# Fitting a minibinder to an Enterococcus Panacea domain

A surface that mixes greasy and polar side chains poses a double problem: a binder has to cover the hydrocarbon without stranding polar groups away from water. This site, on an antitoxin SocA-like Panacea domain-containing protein from Enterococcus, is mostly helical, with aromatic rings, isoleucines and a methionine interspersed with glutamines.

Target sequence: MHKPKDVAKWFVANTDVASGSQITPLKIQKLLYYAQAWYLAIYNEPLMDTEFEAWAHGPVVPEVYHGLSDFKYNPVSISAEYFSDAEEVSCEQEVDLLQQIMDIYGIYDGKYLEKLTHQEDPWIQTRGDLPPEARCNEVISREVMKDFYRNMQGE

The starting 69-residue minibinder: MVHLTPIEQYLYAYLSRKLKKKFGDLELSPETFLRILKSGQFAFAIFAASSDDEDDEDDYRAFFEELLR

Backbone model:
Amino acid sequence: MHKPKDVAKWFVANTDVASGSQITPLKIQKLLYYAQAWYLAIYNEPLMDTEFEAWAHGPVVPEVYHGLSDFKYNPVSISAEYFSDAEEVSCEQEVDLLQQIMDIYGIYDGKYLEKLTHQEDPWIQTRGDLPPEARCNEVISREVMKDFYRNMQGE
Amino acid sequence: MVHLTPIEQYLYAYLSRKLKKKFGDLELSPETFLRILKSGQFAFAIFAASSDDEDDEDDYRAFFEELLR
């Protein structure tokens, strides 16, 4: 089980900026969310030792938000101080899932990924009746995440 | 023959269910689904299949009809 910064660094390292691809703090948050959600759905265990909160801009890991806040809307550098103590993700099963997440979701910018999470039950149910712009720090249940993505074929 | 990964199988079922609920006469093949993924249209396809906006319904239907052709 990894720290969220380990996985965030993996996504930054594996984004091909030379091709014009960019990875912003918002995009990192969404890629982290889908990595955790699909790992729960496929392998029945969390990839990361963290929780996601249902913020107005979709699911967020607060630690990562604060660690990358200086970048604002700009691309995150692999050399960021926040990553200096990050550990490598090298397990084949984990890397395979992260690569699939990058292939499926990595082609969208963070704003489109945010809109996608707004259509999915884990964020919706955790928000409840809150207005879309309201602040919210409620934790998205790992069981709700696992169940939604596992049951896509059956619902 | 088209092979879908486990994640792709779930996403295919999800988009197929939403498309069938909204446009019951349209069916999504695995081949067309992969084309939607590779072209970067999956997020828009989900939005289009999930929309309640009747003003844009003809445009969303045309989008899917072009993809399914």
């Amino acid at each position: 089980m990894h720290k969220p910064k380990d996985v965030a660094k993996w996504f930054v390292a594996n984004t091909d900026v030379a091709s014009g691809s960019q990875i912003t703090p918002l995009k990192i948050q969404k890629l982290l969310y889908y990595a955790q959600a699909w790992y729960l759905a496929i392998y029945n265990e969390p990839l990361m030792d963290t929780e996601f909160e249902a913020w107005a801009h979709g699911p967020v890991v607060p630690e990562v938000y604060h660690g990358l806040s200086d970048f604002k809307y700009n691309p995150v550098s692999i050399s960021a101080e926040y990553f200096s103590d990050a550990e490598e993700v090298s397990c084949e099963q984990e890397v395979d899932l992260l690569q699939q997440i990058m292939d499926i979701y990595g082609i969208y910018d963070g704003k489109y990924l945010e809109k996608l999470t707004h259509q999915e039950d884990p964020w919706i149910q955790t928000r409840g009746d809150l207005p879309p712009e309201a602040r919210c720090n409620e934790v998205i249940s790992r069981e709700v995440m696992k169940d939604f993505y596992r049951n896509m074929q059956g619902e | 023959m088209v092979h879908l990964t486990p994640i792709e199988q779930y996403l295919y079922a999800y988009l197929s269910r939403k498309l069938k609920k909204k446009f019951g006469d349209l069916e999504l093949s695995p081949e067309t689904f992969l084309r939607i993924l590779k072209s970067g249209q999956f997020a828009f396809a989900i939005f289009a299949a999930s929309s309640d906006d009747e003003d844009d319904e003809d445009d969303y239907r045309a989008f899917f009809e072009e993809l399914l052709r």

A script chose the swaps, making each round's changes on the best design so far. All structures and binding effects here were computed predictions, not measurements.

## 1. F42L and F44P

From what the model said, F42L with F44P likely had little effect on binding. In the binder's third helix, Leu42 kept the hydrogen bond to target Tyr108, which needed only its backbone. Pro44 settled against target Tyr108 and Tyr112, where phenylalanine had found no lasting partner, but this brought no clear benefit, and neither swap was kept.

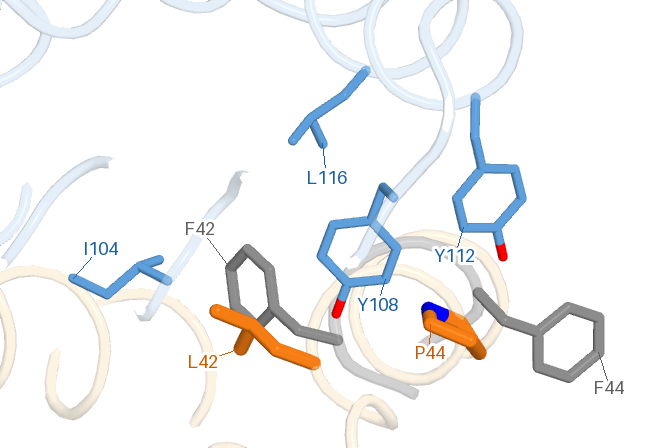
F42L and F44P, with old side chains in gray, new ones in orange, and target residues including Tyr108 and Tyr112 in blue. These views use one predicted model apiece and draw its polar contacts as dashes; some don't hold up in repeat predictions, and the text doesn't count them.

## 2. I7M and A13M

One would expect the I7M and A13M variant to bind about as tightly as the best design so far. In the first helix, Met7 gave up isoleucine's contact with target Ile42 and reached Ile101 and Tyr105, while binder position 13 switched from target Gln153 to Met152. Binder Tyr10 lost Met152, so gains and losses may have cancelled. Both swaps were dropped.

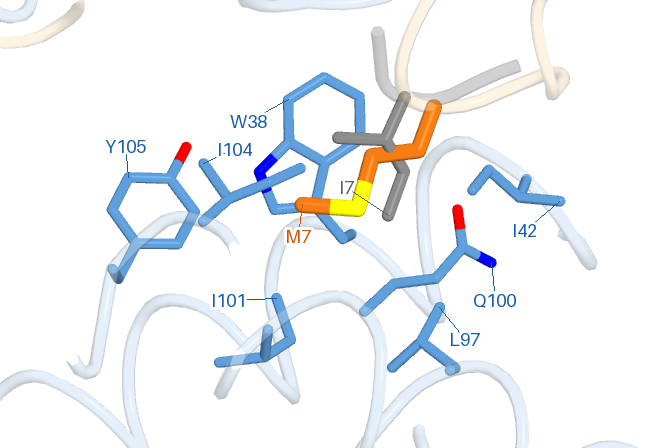
I7M among target Trp38, Ile42, Ile101, Ile104 and Tyr105.

## 3. F42I

The binder received F42I, and the predicted outcome was a decline in binding. Phe42 had bonded to target Tyr108 through its backbone, but the variant could not be placed reliably. Since leucine had been tolerated in round 1, isoleucine's branch close to the backbone may have been the difficulty.

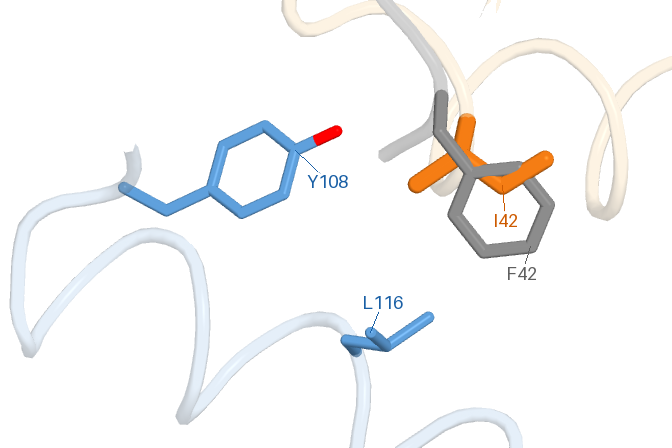
F42I near target Tyr108 and Leu116.

## 4. Y14N

Next came Y14N. Predicted verdict: a loss. In the first helix, Tyr14 had rested on target Phe148 and Met152. The variant's position was uncertain, but a short, polar asparagine would plausibly cover those greasy side chains less well than a ring.

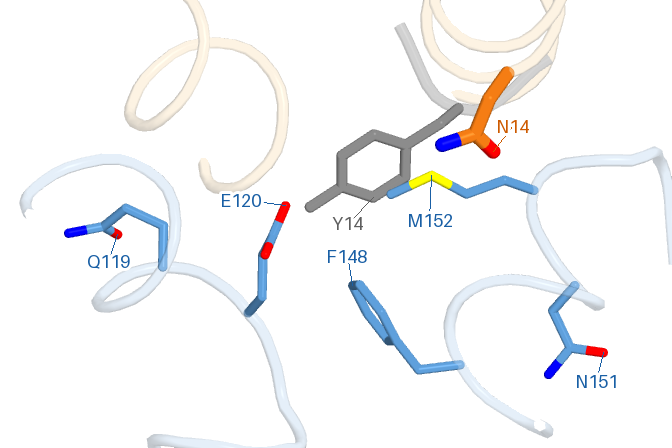
Y14N beside target Phe148 and Met152.

## 5. L11M

According to the model, L11M likely diminished binding sharply. Leu11, also in the first helix, had nestled among target Trp38, Ile104 and Met152, and no dependable arrangement emerged with methionine. Both side chains are hydrophobic, which suggests that leucine's compact, branched shape mattered.

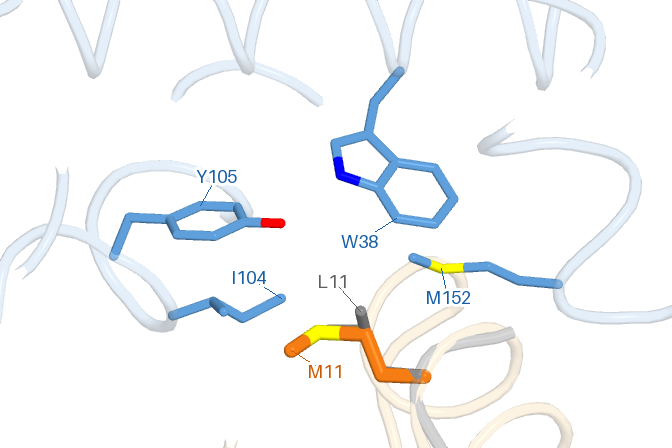
L11M among target Trp38, Ile104 and Met152.

## 6. R17Q and L37K

With R17Q and L37K, one would expect weaker binding than for the best design so far. Binder Arg17 had hydrogen-bonded to the backbone of target Met152, and Leu37, in the second helix, had leaned on target Ile104. The new contacts could not be trusted. Shortening the hydrogen-bond donor or bringing a charge up to hydrocarbon could each have hurt.

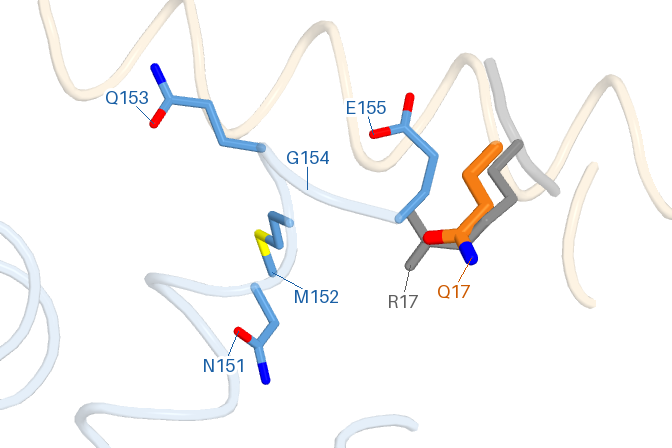
R17Q near target Met152, Gln153 and Glu155.

## 7. Y10D

Y10D went into the binder, and predicted binding declined. From the first helix, Tyr10 had spanned target Trp38, Arg150, Met152 and Gln153. Aspartate kept only Trp38 and Gln153, adding a hydrogen bond to the latter. That bond apparently could not repay the loss of the ring's broad surface.

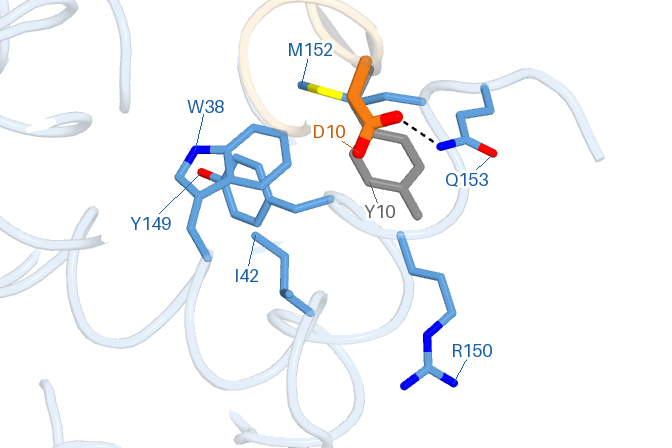
Y10D with target Trp38, Arg150, Met152 and Gln153.

## 8. R17I

R17I was evaluated on its own. Computed verdict: a loss. Isoleucine lay against target Gln153 and Gly154, but its side chain could not replace arginine's hydrogen bond to the Met152 backbone. Binder Tyr10 also lost touch with Met152. Like round 6, this fits a preference for a long donor here.

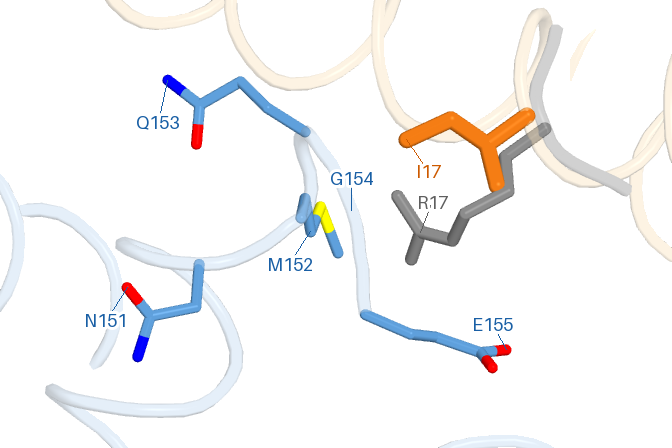
R17I alongside target Met152, Gln153 and Gly154.

## 9. S50N

From what the model said, S50N likely enhanced binding. In the third helix, Ser50 had only grazed target Gln119, whereas asparagine formed a hydrogen bond with it. The extra reach probably let the two amides pair up. Although binder Tyr14 lost its contact with target Phe148, this became the best design so far.

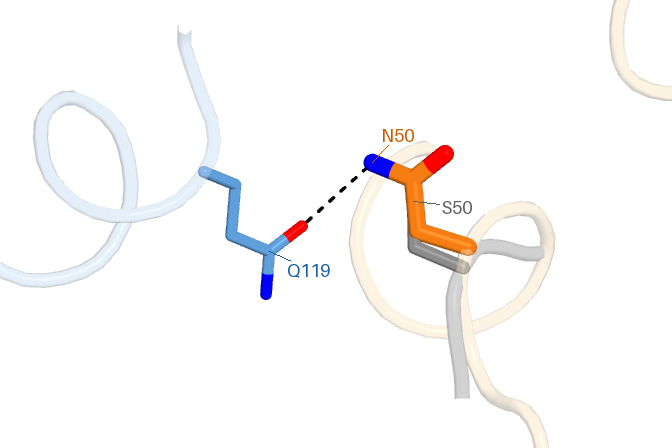
S50N next to target Gln119.

## 10. Y14M and A43M

The variant with Y14M and A43M would be expected to bind more weakly than the best design so far. Met43, in the third helix, kept alanine's contacts with target Tyr108 and Tyr112 and added Leu116. Met14 still touched target Met152 but lost the hydrogen bond between their backbones. Contacts also slipped at binder Leu11, Ile46 and Phe47, and neither swap could be blamed alone.

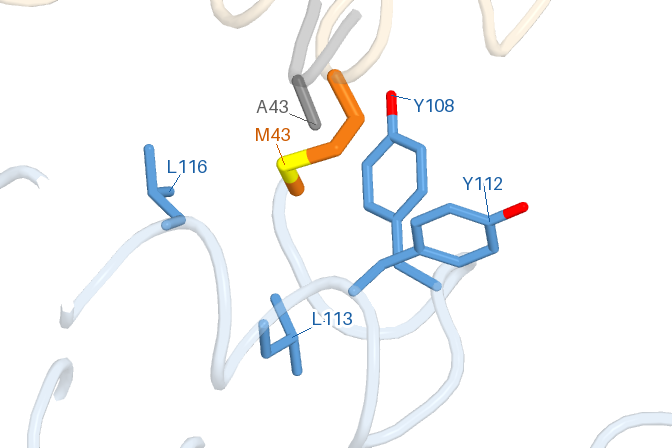
A43M facing target Tyr108, Tyr112, Leu113 and Leu116.

## 11. I7L

The next change was I7L, and the modelled result was weaker binding. Leucine met the same target residues as isoleucine: Trp38, Ile42, Gln100 and Ile104. Nearby, binder Tyr10 gained target Ile42, but both it and Leu11 lost target Met152. Moving the side chain's branch point may have nudged the first helix.

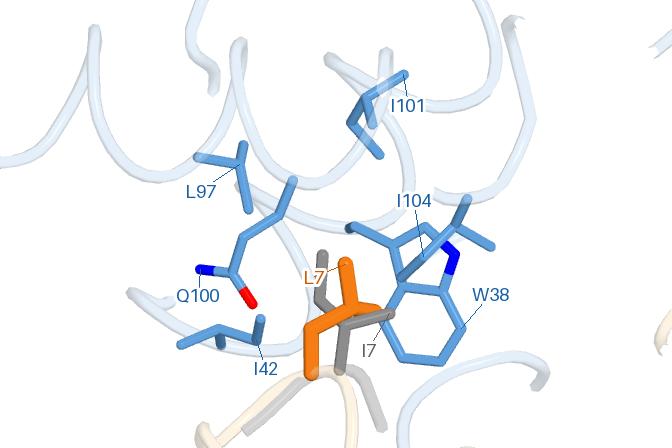
I7L among target Trp38, Ile42, Gln100 and Ile104.

## 12. I46L

Then came I46L. Predicted verdict: neutral. Ile46, in the third helix, had sat against target Leu116, while leucine only brushed Leu116 and Gln119. The loosened contact seems to have contributed little, and isoleucine stayed.

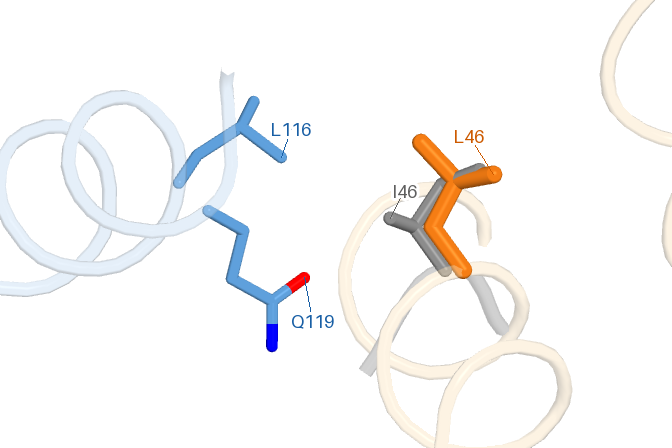
I46L near target Leu116 and Gln119.

## 13. L37A and F47L

By the model's account, L37A with F47L likely diminished binding. Ala37 lost leucine's contact with target Ile104 and scarcely reached Ile107. In the third helix, Leu47 retained phenylalanine's target partners, Tyr112, Lys115, Leu116 and Gln119. Both swaps removed hydrophobic surface, so either could have been responsible.

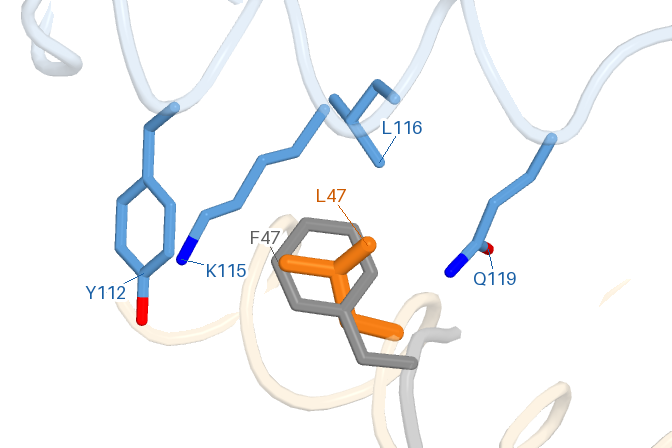
F47L against target Tyr112, Lys115, Leu116 and Gln119.

## 14. L11F and F42R

One would expect the L11F and F42R variant to bind far more weakly than the best design so far. It gave no trustworthy complex. Phenylalanine may have overfilled leucine's space between target Trp38, Ile104 and Met152, though the new charge at binder position 42, whose backbone had bonded to target Tyr108, could also have contributed.

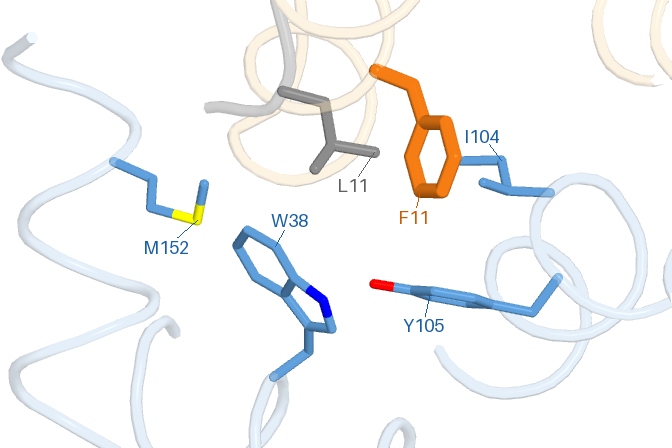
L11F with target Trp38, Ile104, Tyr105 and Met152.

## 15. I7Y and I46V

I7Y and I46V were made together, and predicted binding declined steeply. Binder Ile7 had fitted against target Trp38, Ile42, Gln100 and Ile104, and Ile46 against target Leu116; where their replacements sat was unclear. Because position 46 had tolerated leucine, crowding by tyrosine is the likelier explanation, although valine was never tested alone.

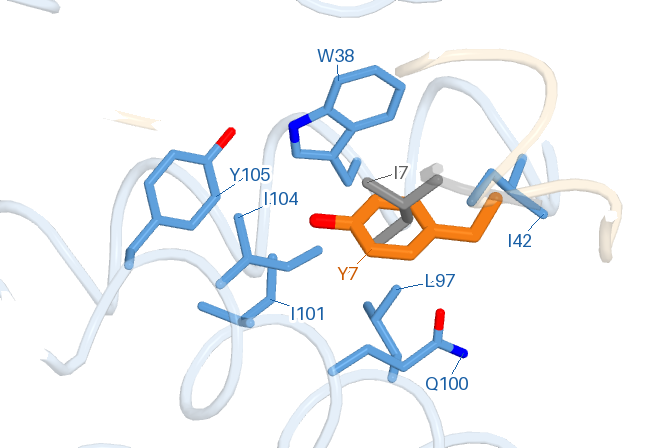
I7Y surrounded by target Trp38, Ile42, Gln100 and Ile104.

## 16. L11F and F47W

L11F was paired with F47W. Computed verdict: a large loss. Both swaps enlarged interface side chains, one facing target Trp38 and the other target Tyr112 and Leu116, and the binder could not be positioned with confidence. Every variant lacking Leu11 had fared much worse, pointing toward that position without clearing the tryptophan.

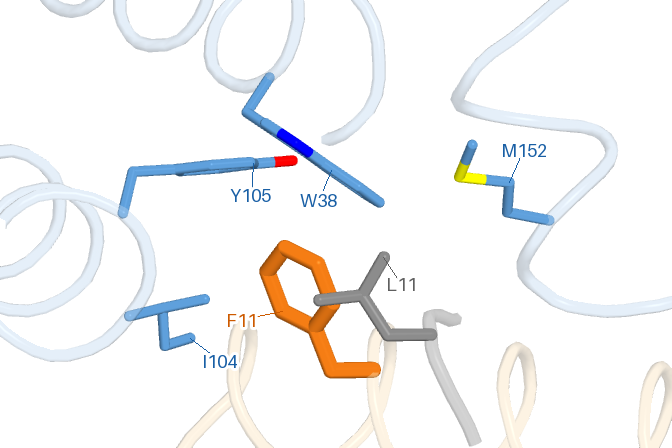
L11F beside target Trp38, Ile104 and Met152.

## 17. T5S and A43L

The model indicated that T5S with A43L likely enhanced binding. In the loop before the first helix, Ser5 preserved threonine's hydrogen bond to target Gln100. Leu43 kept alanine's contacts with target Tyr108 and Tyr112 and extended to Leu113 and Leu116, while binder Ile46 let go of Leu116. Fuller hydrophobic packing is a plausible reason, but the swaps were not separated. Both were carried forward.

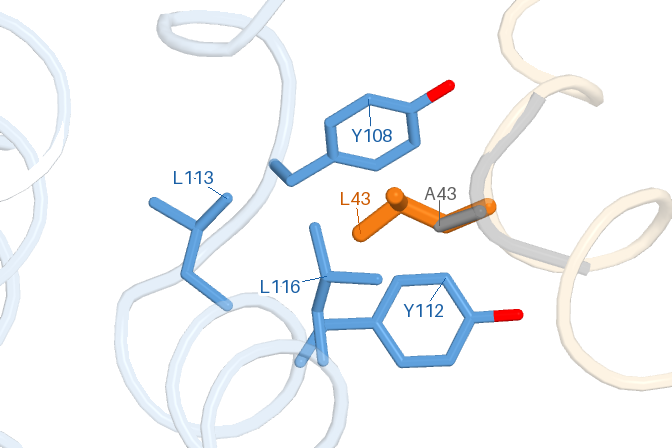
A43L facing target Tyr108, Tyr112, Leu113 and Leu116.

## 18. P6I and F64L

One would expect the P6I and F64L variant to bind more tightly than the best design so far. At the start of the first helix, Ile6 pressed against target Ile42, which proline had only skimmed. Position 64, in the fourth helix, had no lasting target contact before or after, so any effect there was presumably indirect. Binder Leu37 picked up target Ile104, while Ser5 and Ile7 shed some contacts around target Gln100. Both swaps were kept, their separate contributions unknown.

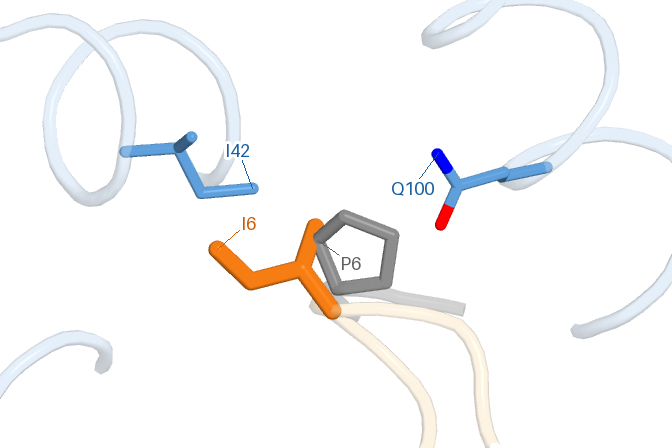
P6I near target Ile42 and Gln100.

## 19. E8W and Y10S

The binder took on E8W and Y10S, and the predicted outcome was a decline. In the first helix, Trp8 lay on target Ile104, which glutamate had hardly reached. Ser10 kept target Trp38 and hydrogen-bonded to Gln153, but gave up tyrosine's contacts with Tyr149, Arg150 and Met152. Binder Leu37 and Leu43 also lost some packing. The result echoed round 7, though tryptophan may have shared the blame.

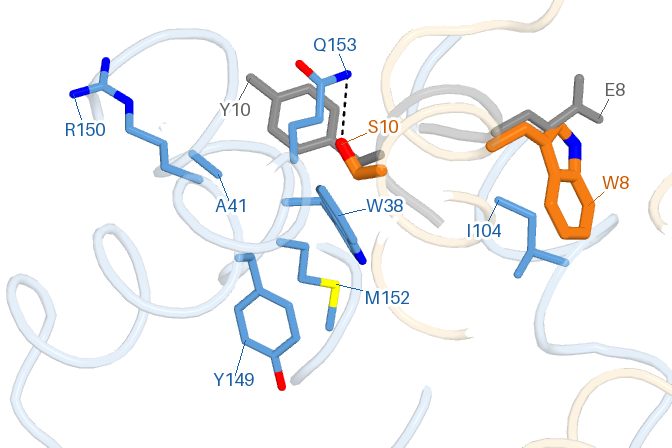
Y10S and E8W with target Trp38, Ile104, Tyr149, Met152 and Gln153.

## What this target wants from a binder

The best design overall came from round 18 and carried T5S, P6I, A43L, S50N and F64L. It was predicted to bind far better than the start, with a confidently modelled interface.

Final sequence: MVHLSIIEQYLYAYLSRKLKKKFGDLELSPETFLRILKSGQFLFAIFAANSDDEDDEDDYRAFLEELLR

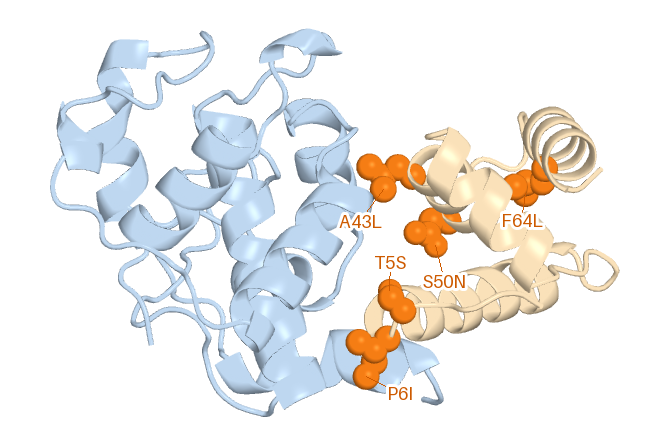
The final complex, with the target in pale blue, the binder in pale orange, and side chains that differ from the start as orange spheres.

The predictions favor a binder that covers two hydrophobic patches with closely fitted side chains. On the first, around target Trp38, Ile104 and Met152, they favor branched Ile7 and Leu11 alongside the broad rings of Tyr10 and Tyr14. Binder Ile6 extends that cover over target Ile42, and Leu37 joins in at target Ile104.

On the second patch, from target Tyr108 to Leu116, the favored design places Leu43 and aromatic Phe47, with the binder's backbone at positions 40, 42 and 43 bonding to Tyr108. Around the edges it supplies hydrogen-bond partners: a small hydroxyl at position 5 for target Gln100, long Arg17 for the backbone of target Met152, and Asn50 for target Gln119, the only gain traced to a single swap.

The predictions argue against trading the binder's interface tyrosines for small polar residues, even when a hydrogen bond results, and against reshaping Ile7 or Leu11. Variants with aromatic rings at either of those positions fared far worse, and even the conservative I7L and L11M weakened predicted binding.